Minibinder variants against an IS200/IS605 family transposase

The target was an IS200/IS605 family transposase from Ignavibacteriota.

Target sequence: MPHSITYIKIHLIFSTKDRKPIISDSYEYKLYNHIKAKFAGDFDSTVEAIGGDKDHIHILFNHSSNYSLRDIVKGIKGESSHWVNENNFINEKFTWQQGYSAFSISKDRAGIVKKYIENQKKHHEKVLFIDEIKRFLKLYGFDEETIEMV

Starting binder: MKKYTFKELEKLIKVFAKLLKKMQKDAEKVIKKKGLSPDDPSVQEVTFAFKKVFDYLNSLGKSTTEEEMNNEFYEFLDKFAFFIFLFKEFLQ

Here is the predicted structure of the unmutated complex.
Amino acid sequence: MPHSITYIKIHLIFSTKDRKPIISDSYEYKLYNHIKAKFAGDFDSTVEAIGGDKDHIHILFNHSSNYSLRDIVKGIKGESSHWVNENNFINEKFTWQQGYSAFSISKDRAGIVKKYIENQKKHHEKVLFIDEIKRFLKLYGFDEETIEMV
Amino acid sequence: MKKYTFKELEKLIKVFAKLLKKMQKDAEKVIKKKGLSPDDPSVQEVTFAFKKVFDYLNSLGKSTTEEEMNNEFYEFLDKFAFFIFLFKEFLQ
Repeated sequence: MPHSITYIKIHLIFSTKDRKPIISDSYEYKLYNHIKAKFAGDFDSTVEAIGGDKDHIHILFNHSSNYSLRDIVKGIKGESSHWVNENNFINEKFTWQQGYSAFSISKDRAGIVKKYIENQKKHHEKVLFIDEIKRFLKLYGFDEETIEMV
Repeated sequence: MKKYTFKELEKLIKVFAKLLKKMQKDAEKVIKKKGLSPDDPSVQEVTFAFKKVFDYLNSLGKSTTEEEMNNEFYEFLDKFAFFIFLFKEFLQ
């Protein structure tokens, strides 16, 4: 019944609850592989890149016209948190933060975004997200009082 | 994670709006310097990214509780961190 041909790439980002650093190196790769399989199996969507750090995940995927973005994200977050908890990878309840970010990515920029995702640990181990934002505020001339609000 | 009051979040929204406007002016300077057309895919992508980030930032004011607004603010920061990456790539 499909009547459509689509070519849609999405960069999806979501974080652990309160940005707790609970995605440890010991099971991180198992989590990524599980998520890739669920994108393909449950939502007919292929993952081109997946990465992140202890408190967040980045996914570049090819979006299937058969499913809404909202349904994909809800399904992936709900299923993956359940899976982590059922496998007892950590000694506390694993929960994702409510919400997500999604950006459409052109074909020409997909390679750059893939590289960004694959290098997440290298970038974030040297500079925290908040510290990077503070550096940008300083670069654009905001005073120290304002920067320290963040 | 730091928890912000409504007043602090209102101030932060203004700070980030001002930052985004400054960044937009820099993007416009690059477009002019390189002679890029409005139809250039990189111009369209960065322009759309600015719109999405501005729209999300403006939506924070519609939160009904401090907890909801804090959660939305931290989601904004995640969006903004990736936006910084896109912006830096565009400036090159």

All structures here were modeled, and every effect on binding is a prediction drawn from them rather than a measurement.

1. Asp78 to Ile, in the binder's third helix, removed a salt bridge with target Arg19. The mutation was predicted to stabilize the complex and was kept. Ile78 packed against target His56 and Phe129, suggesting that nonpolar contact with these rings outweighed the charge pair.

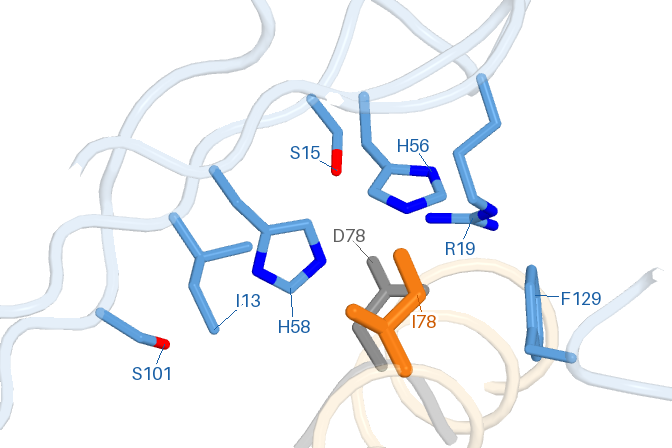
Asp78 to Ile near target Arg19, His56 and Phe129, with the old side chain gray, the new one orange and target residues blue. Here and below, any dashes link polar atoms that lie close in one sampled model; only those that persist from model to model count as bonds in the text.

2. This variant combined Glu8 to Gln and Lys22 to Phe in the first helix with Glu45 to Asp in the second. The old residues respectively grazed target Met149, lay against Tyr140 and Phe142, and paired with Arg109. Predicted binding hardly moved, and the mutations were dropped. Gln8 made no steady contact, while the others kept their partners, Asp45 adding a hydrogen bond to target Ser106.

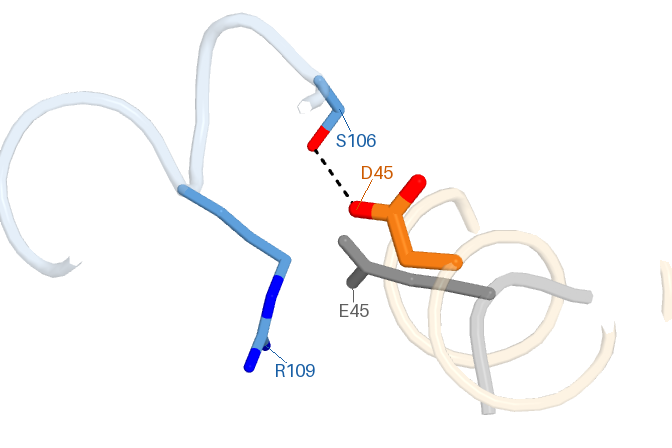
Glu45 to Asp beside target Ser106 and Arg109.

3. Pro41 to Ser changed a second-helix residue without steady target contact. It was expected neither to help nor hurt and was not kept. Ser41 only brushed target Asp108, probably too lightly to matter.

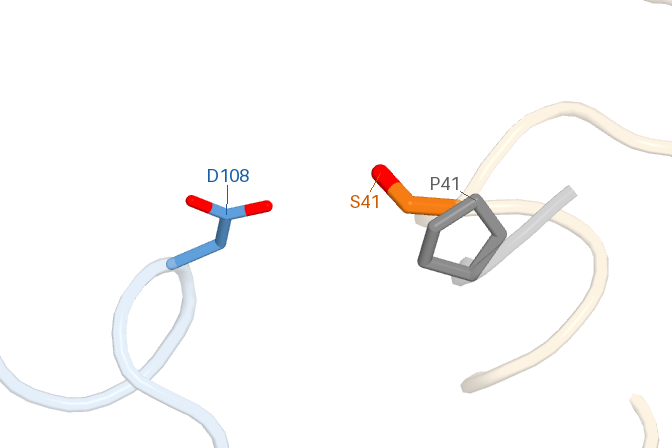
Pro41 to Ser near target Asp108.

4. Phe16 to Asp, Asn70 to Tyr and Phe85 to Trp came together. Phe16, in the first helix, had contacted target Ile133 and Val150; in the third, Asn70 grazed target Arg19 and Phe85 met Ile112, Val113 and Tyr116. The variant was expected to be a far weaker binder and was discarded. It could not be placed reliably. A buried charge at 16 or crowding at 85 were plausible causes.

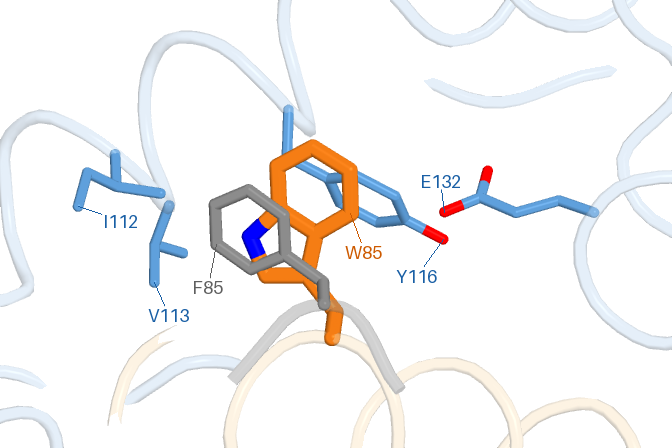
Phe85 to Trp among target Ile112, Val113 and Tyr116.

5. Tyr4 to Val, Leu12 to Ala and Phe87 to Leu shrank three side chains. Tyr4, in the opening loop, had hydrogen-bonded to target Met149's backbone, Leu12 rested on that methionine, and Phe87 on target Phe136. The set was predicted to destabilize the complex and was dropped. Val4 and Leu87 lost steady contact and Ala12 scarcely reached Met149, losses that new packing on target Ile130 apparently could not offset.

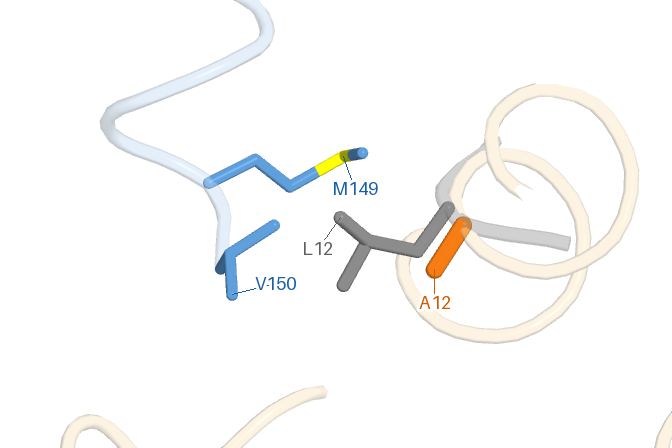
Leu12 to Ala beside target Met149 and Val150.

6. Lys11 to Arg, Tyr74 to Phe and Ile78 to Leu followed. Lys11 had touched target Met149, Tyr74 had touched Arg19 and Phe129, and Ile78 had touched His56 and Phe129. No clear change in binding was predicted, so none was retained. These similar side chains preserved the contacts, with Phe74 also reaching target Asp55 and Leu78 reaching target Ile13.

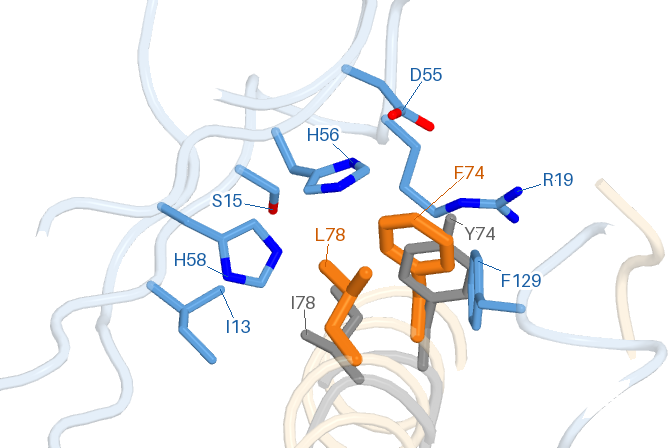
Ile78 to Leu and Tyr74 to Phe near target Ile13, Arg19, Asp55, His56 and Phe129.

7. Glu75 to Asn altered a third-helix residue hydrogen-bonded to target Ser15. Expected binding matched the best design so far, which stayed in place. Asn75 made the same bond, suggesting that it needed no charge.

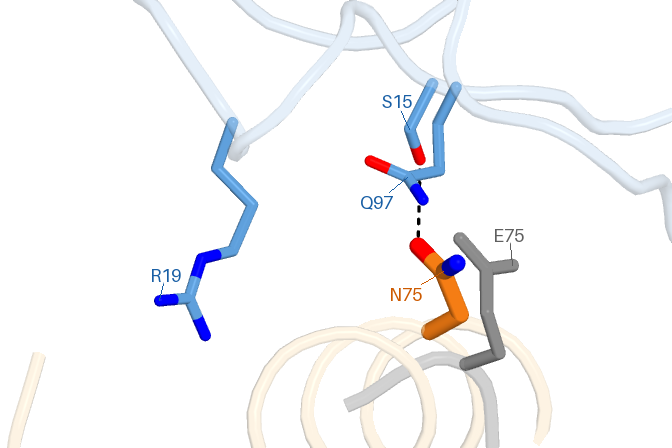
Glu75 to Asn near target Ser15, Arg19 and Gln97.

8. Ile13 to Val accompanied Tyr74 to Asn and Glu75 to Asp. Binder Ile13 had no steady partner, Tyr74 lay against target Arg19 and Phe129, and Glu75 bonded to Ser15. The predicted effect was neutral, and the variant was set aside. Asn74 exchanged Phe129 packing for a hydrogen bond to Arg19, perhaps an even trade, while Asp75 still bonded to Ser15.

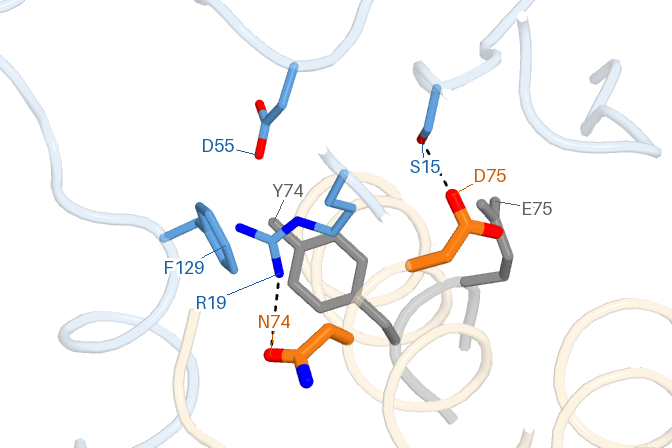
Tyr74 to Asn and Glu75 to Asp near target Ser15, Arg19 and Phe129.

9. Next came Lys2 to Arg, Glu8 to Gln and Ile84 to Val. Lys2 had bonded to the target backbone at Glu148 and Val150, near the like-charged Lys134. Glu8 skimmed target Met149, and Ile84 contacted Ile133 and Phe136. Predicted stability stayed level, and nothing was kept. Arg2 added a bond to Met149's backbone while Val84 lost Ile133, changes that may have canceled.

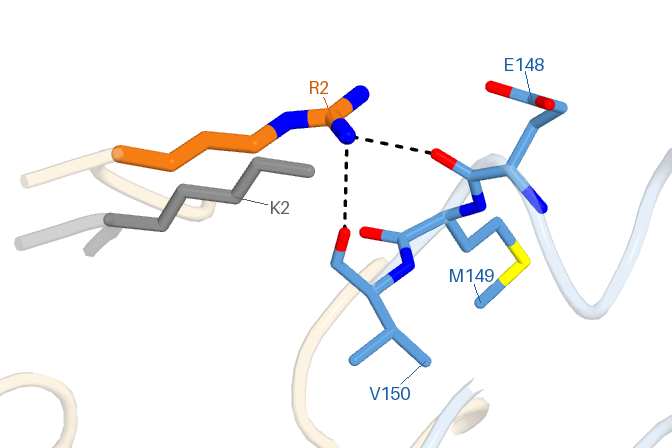
Lys2 to Arg beside target Glu148, Met149 and Val150.

10. Lys22 to Phe was joined by Tyr74 to Gln and Lys79 to Ala. Lys22 had lain on target Tyr140 and Phe142, Tyr74 on Arg19 and Phe129, and Lys79 had hydrogen-bonded to Ser101. This variant was expected to be a stronger binder and became the best design so far. Phe22 kept both aromatic partners, Gln74 bonded to target Arg19, and Ala79 packed on target Phe103. Closer nonpolar packing may have helped, but no mutation's share was isolated.

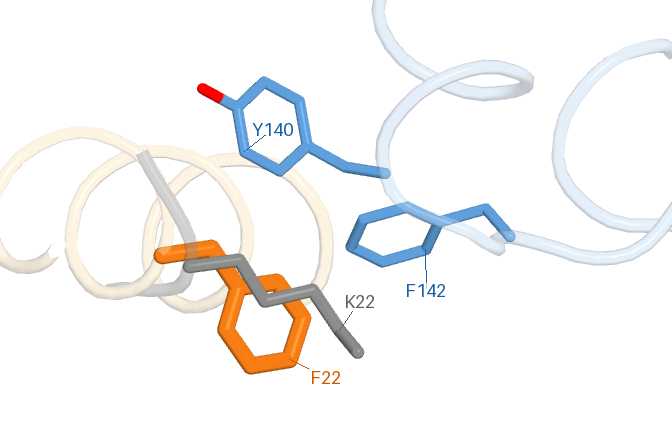
Lys22 to Phe against target Tyr140 and Phe142.

11. Lys88 to Met changed a third-helix residue that paired with target Glu132, lay near the like-charged Arg135 and touched Phe136. It was predicted to make little difference and was not adopted. Met88 retained only Phe136, so the lost attraction and lost repulsion may have balanced.

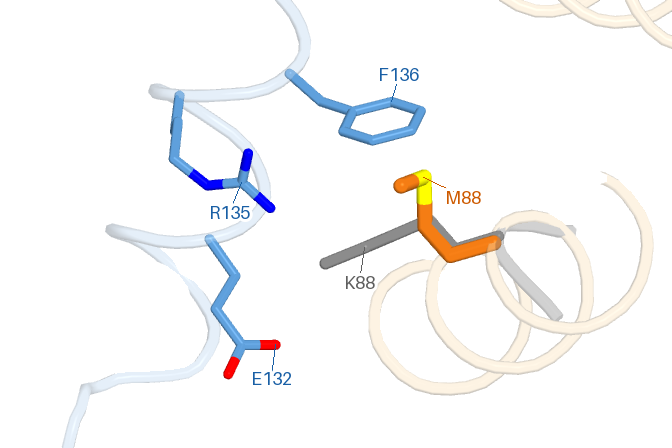
Lys88 to Met near target Glu132, Arg135 and Phe136.

12. Phe82 to Leu, Phe85 to Lys and Glu89 to Lys all fell along the third helix. Phe82 had nestled among target His11, Phe103, Ile105, Val113 and Tyr116; Phe85 touched Ile112 and Tyr116, and Glu89 touched Ile112. The set was predicted to destabilize the complex severely and was discarded. No dependable binding arrangement emerged, plausibly because two rings were removed and positive charge was brought to a largely hydrophobic patch.

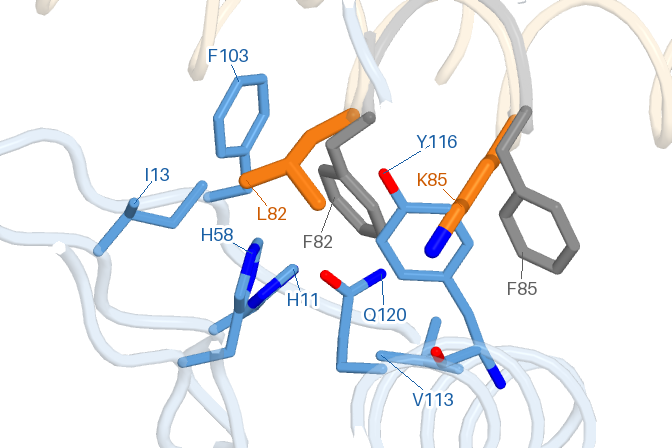
Phe82 to Leu and Phe85 to Lys, overlaid on the earlier design's pose, near target His11, Phe103, Val113 and Tyr116.

13. Ala79 to Arg replaced the methyl group resting on target Phe103. It was expected to hurt, and alanine stayed. Arg79 hydrogen-bonded to target Ser101, as lysine had, but gave up Phe103, and binder Asn71 lost target Gln97. This site seemed to prefer a small side chain to a long, charged one.

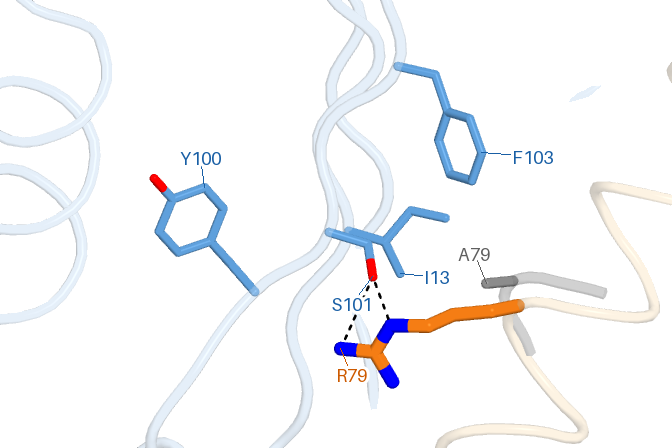
Ala79 to Arg near target Ser101 and Phe103.

14. Glu45 to Arg, Phe87 to His and Lys88 to Gln were combined. Glu45 and Lys88 had formed salt bridges with target Arg109 and Glu132 respectively, and both Phe87 and Lys88 touched target Phe136. Predicted binding was essentially unchanged, and the variant was dropped. Arg45 made no steady contact, while His87 and Gln88 still covered Phe136, suggesting that neither bridge was essential.

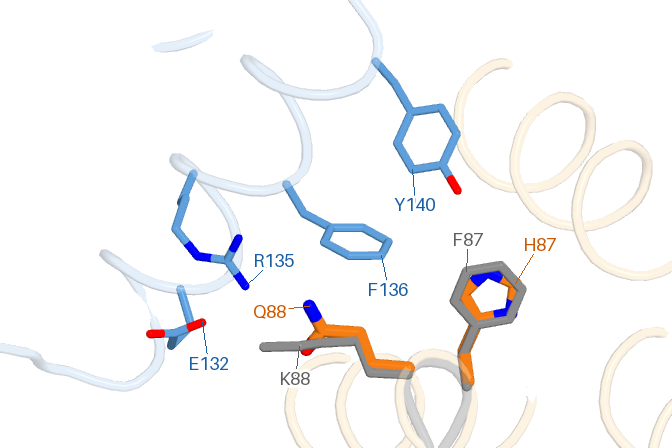
Lys88 to Gln and Phe87 to His around target Glu132, Arg135 and Phe136.

15. Met1 to Phe came with Leu19 to Glu and Phe90 to Asn. Met1 had touched target Asp18 and Arg19, first-helix Leu19 sat against Leu137, Tyr140 and Phe142, and Phe90 grazed Arg109. A much weaker binder was expected, and the mutations were abandoned. The model found no reliable placement. Burying a charge at binder position 19 was the likeliest cause, though it was not tested alone.

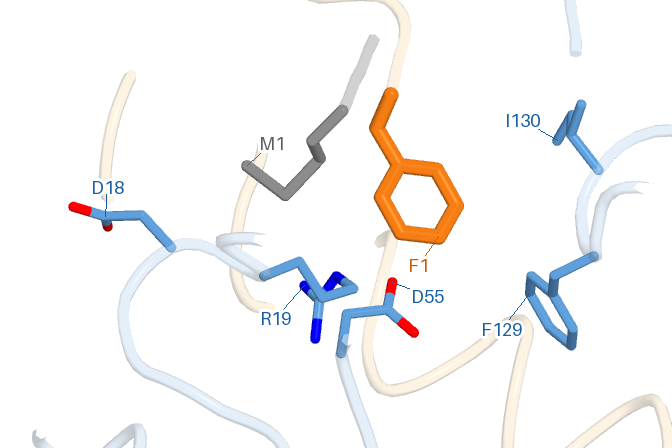
Met1 to Phe near target Asp18, Arg19 and Phe129.

16. Phe85 to Ile, on its own, changed the ring lying against target Ile112 and Tyr116. It was expected to hurt greatly and was not kept. Ile85 reached only Tyr116, and binder Phe82 lost its backbone hydrogen bond to that tyrosine. Hydrophobicity alone was apparently insufficient, and the reach and flat shape of phenylalanine probably mattered.

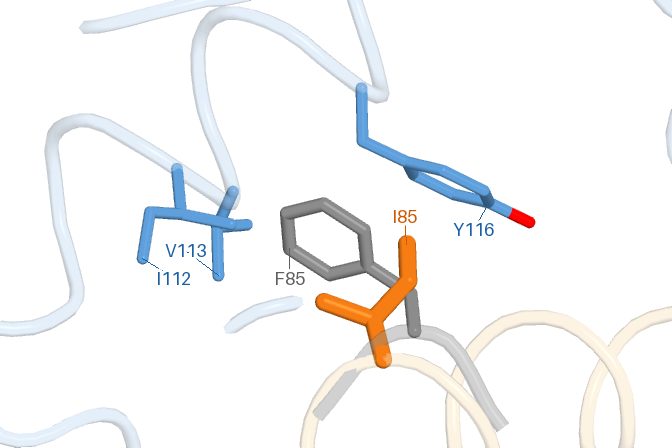
Phe85 to Ile beside target Ile112, Val113 and Tyr116.

17. Glu75 to Asn returned, now with Gln74 and Ala79 nearby, again replacing the hydrogen-bond partner of target Ser15. This time it was predicted to stabilize the complex and was carried forward. Asn75 bonded instead to the backbone of target Gln98, and binder Ile78 gained contact with target Ile13. The changed neighbors may explain the difference from variant 7.

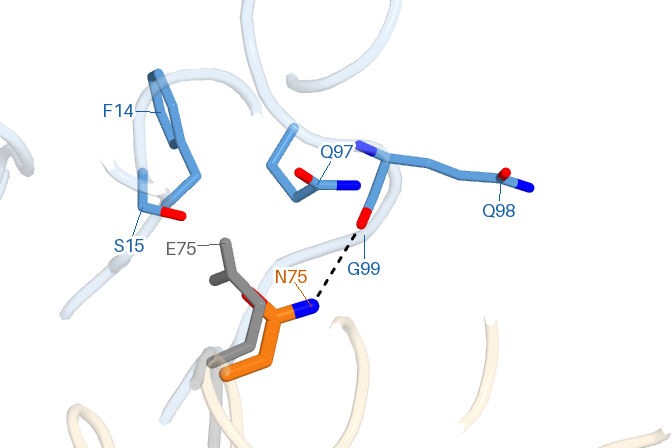
Glu75 to Asn near target Ser15, Gln97 and Gln98.

18. Glu45 to Asp, Ala49 to Gly and Tyr56 to Gln all lay in the second helix. Glu45 had paired with target Arg109, while the others lacked steady contacts. Together they were expected to help and were kept. Asp45 retained the salt bridge and bonded to target Ser106's side chain and backbone, Gly49 skimmed Phe103, and Gln56 bonded to Ser101. Binder Lys52 and Val53 also met target Phe103, so smaller side chains may have let the helix settle closer.

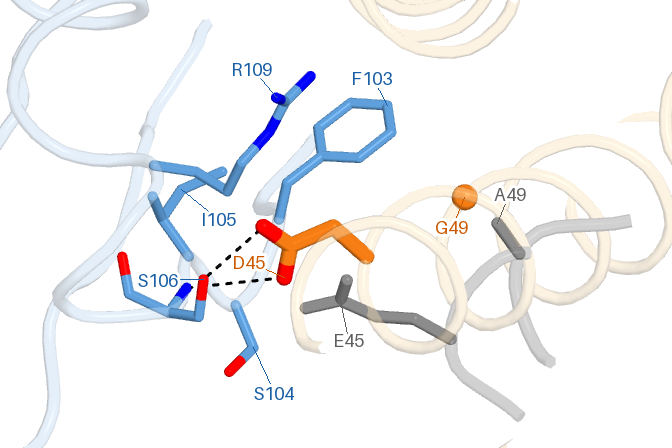
Glu45 to Asp and Ala49 to Gly near target Phe103, Ser106 and Arg109.

Variant 18 was the best overall, expected to be a far stronger binder than the starting design, with a confidently modeled interface. It carried Phe22, Asp45, Gly49, Gln56, Gln74, Asn75, Ile78 and Ala79.

Final binder: MKKYTFKELEKLIKVFAKLLKFMQKDAEKVIKKKGLSPDDPSVQDVTFGFKKVFDQLNSLGKSTTEEEMNNEFQNFLIAFAFFIFLFKEFLQ

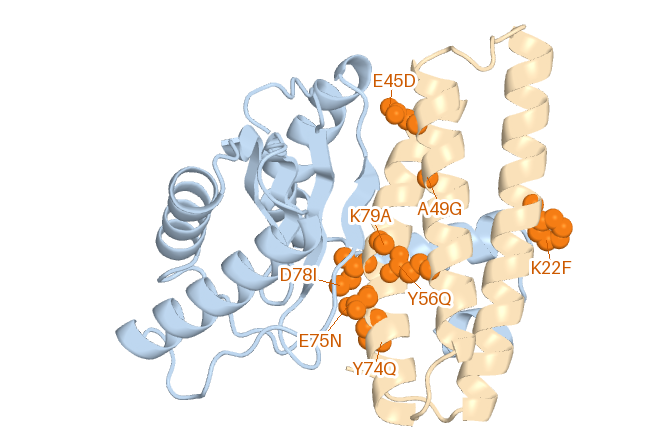
The final complex, with the target pale blue, the binder pale orange and side chains differing from the start as orange spheres.

The predictions favored a hydrophobic core: binder Phe82 and Phe85 against the target patch around Ile112, Val113 and Tyr116, and binder Phe16 and Leu19 against target Ile133, Leu137, Tyr140 and Phe142. Only Phe85 was tested alone. They also favored Ile or Leu at 78, facing target His56 and Phe129, and a small residue at 79, facing Phe103. Around this core, they favored short or neutral hydrogen-bonding residues: binder Asp45 toward target Ser106 and Arg109, and Gln56, Gln74 and Asn75 toward Ser101, Arg19 and Gln98 respectively, though these gains came in groups or depended on context. Salt bridges appeared dispensable. The predictions disfavored charges in the hydrophobic core, replacing Phe85, arginine at 79, and trimming binder residues 4, 12 and 87 together.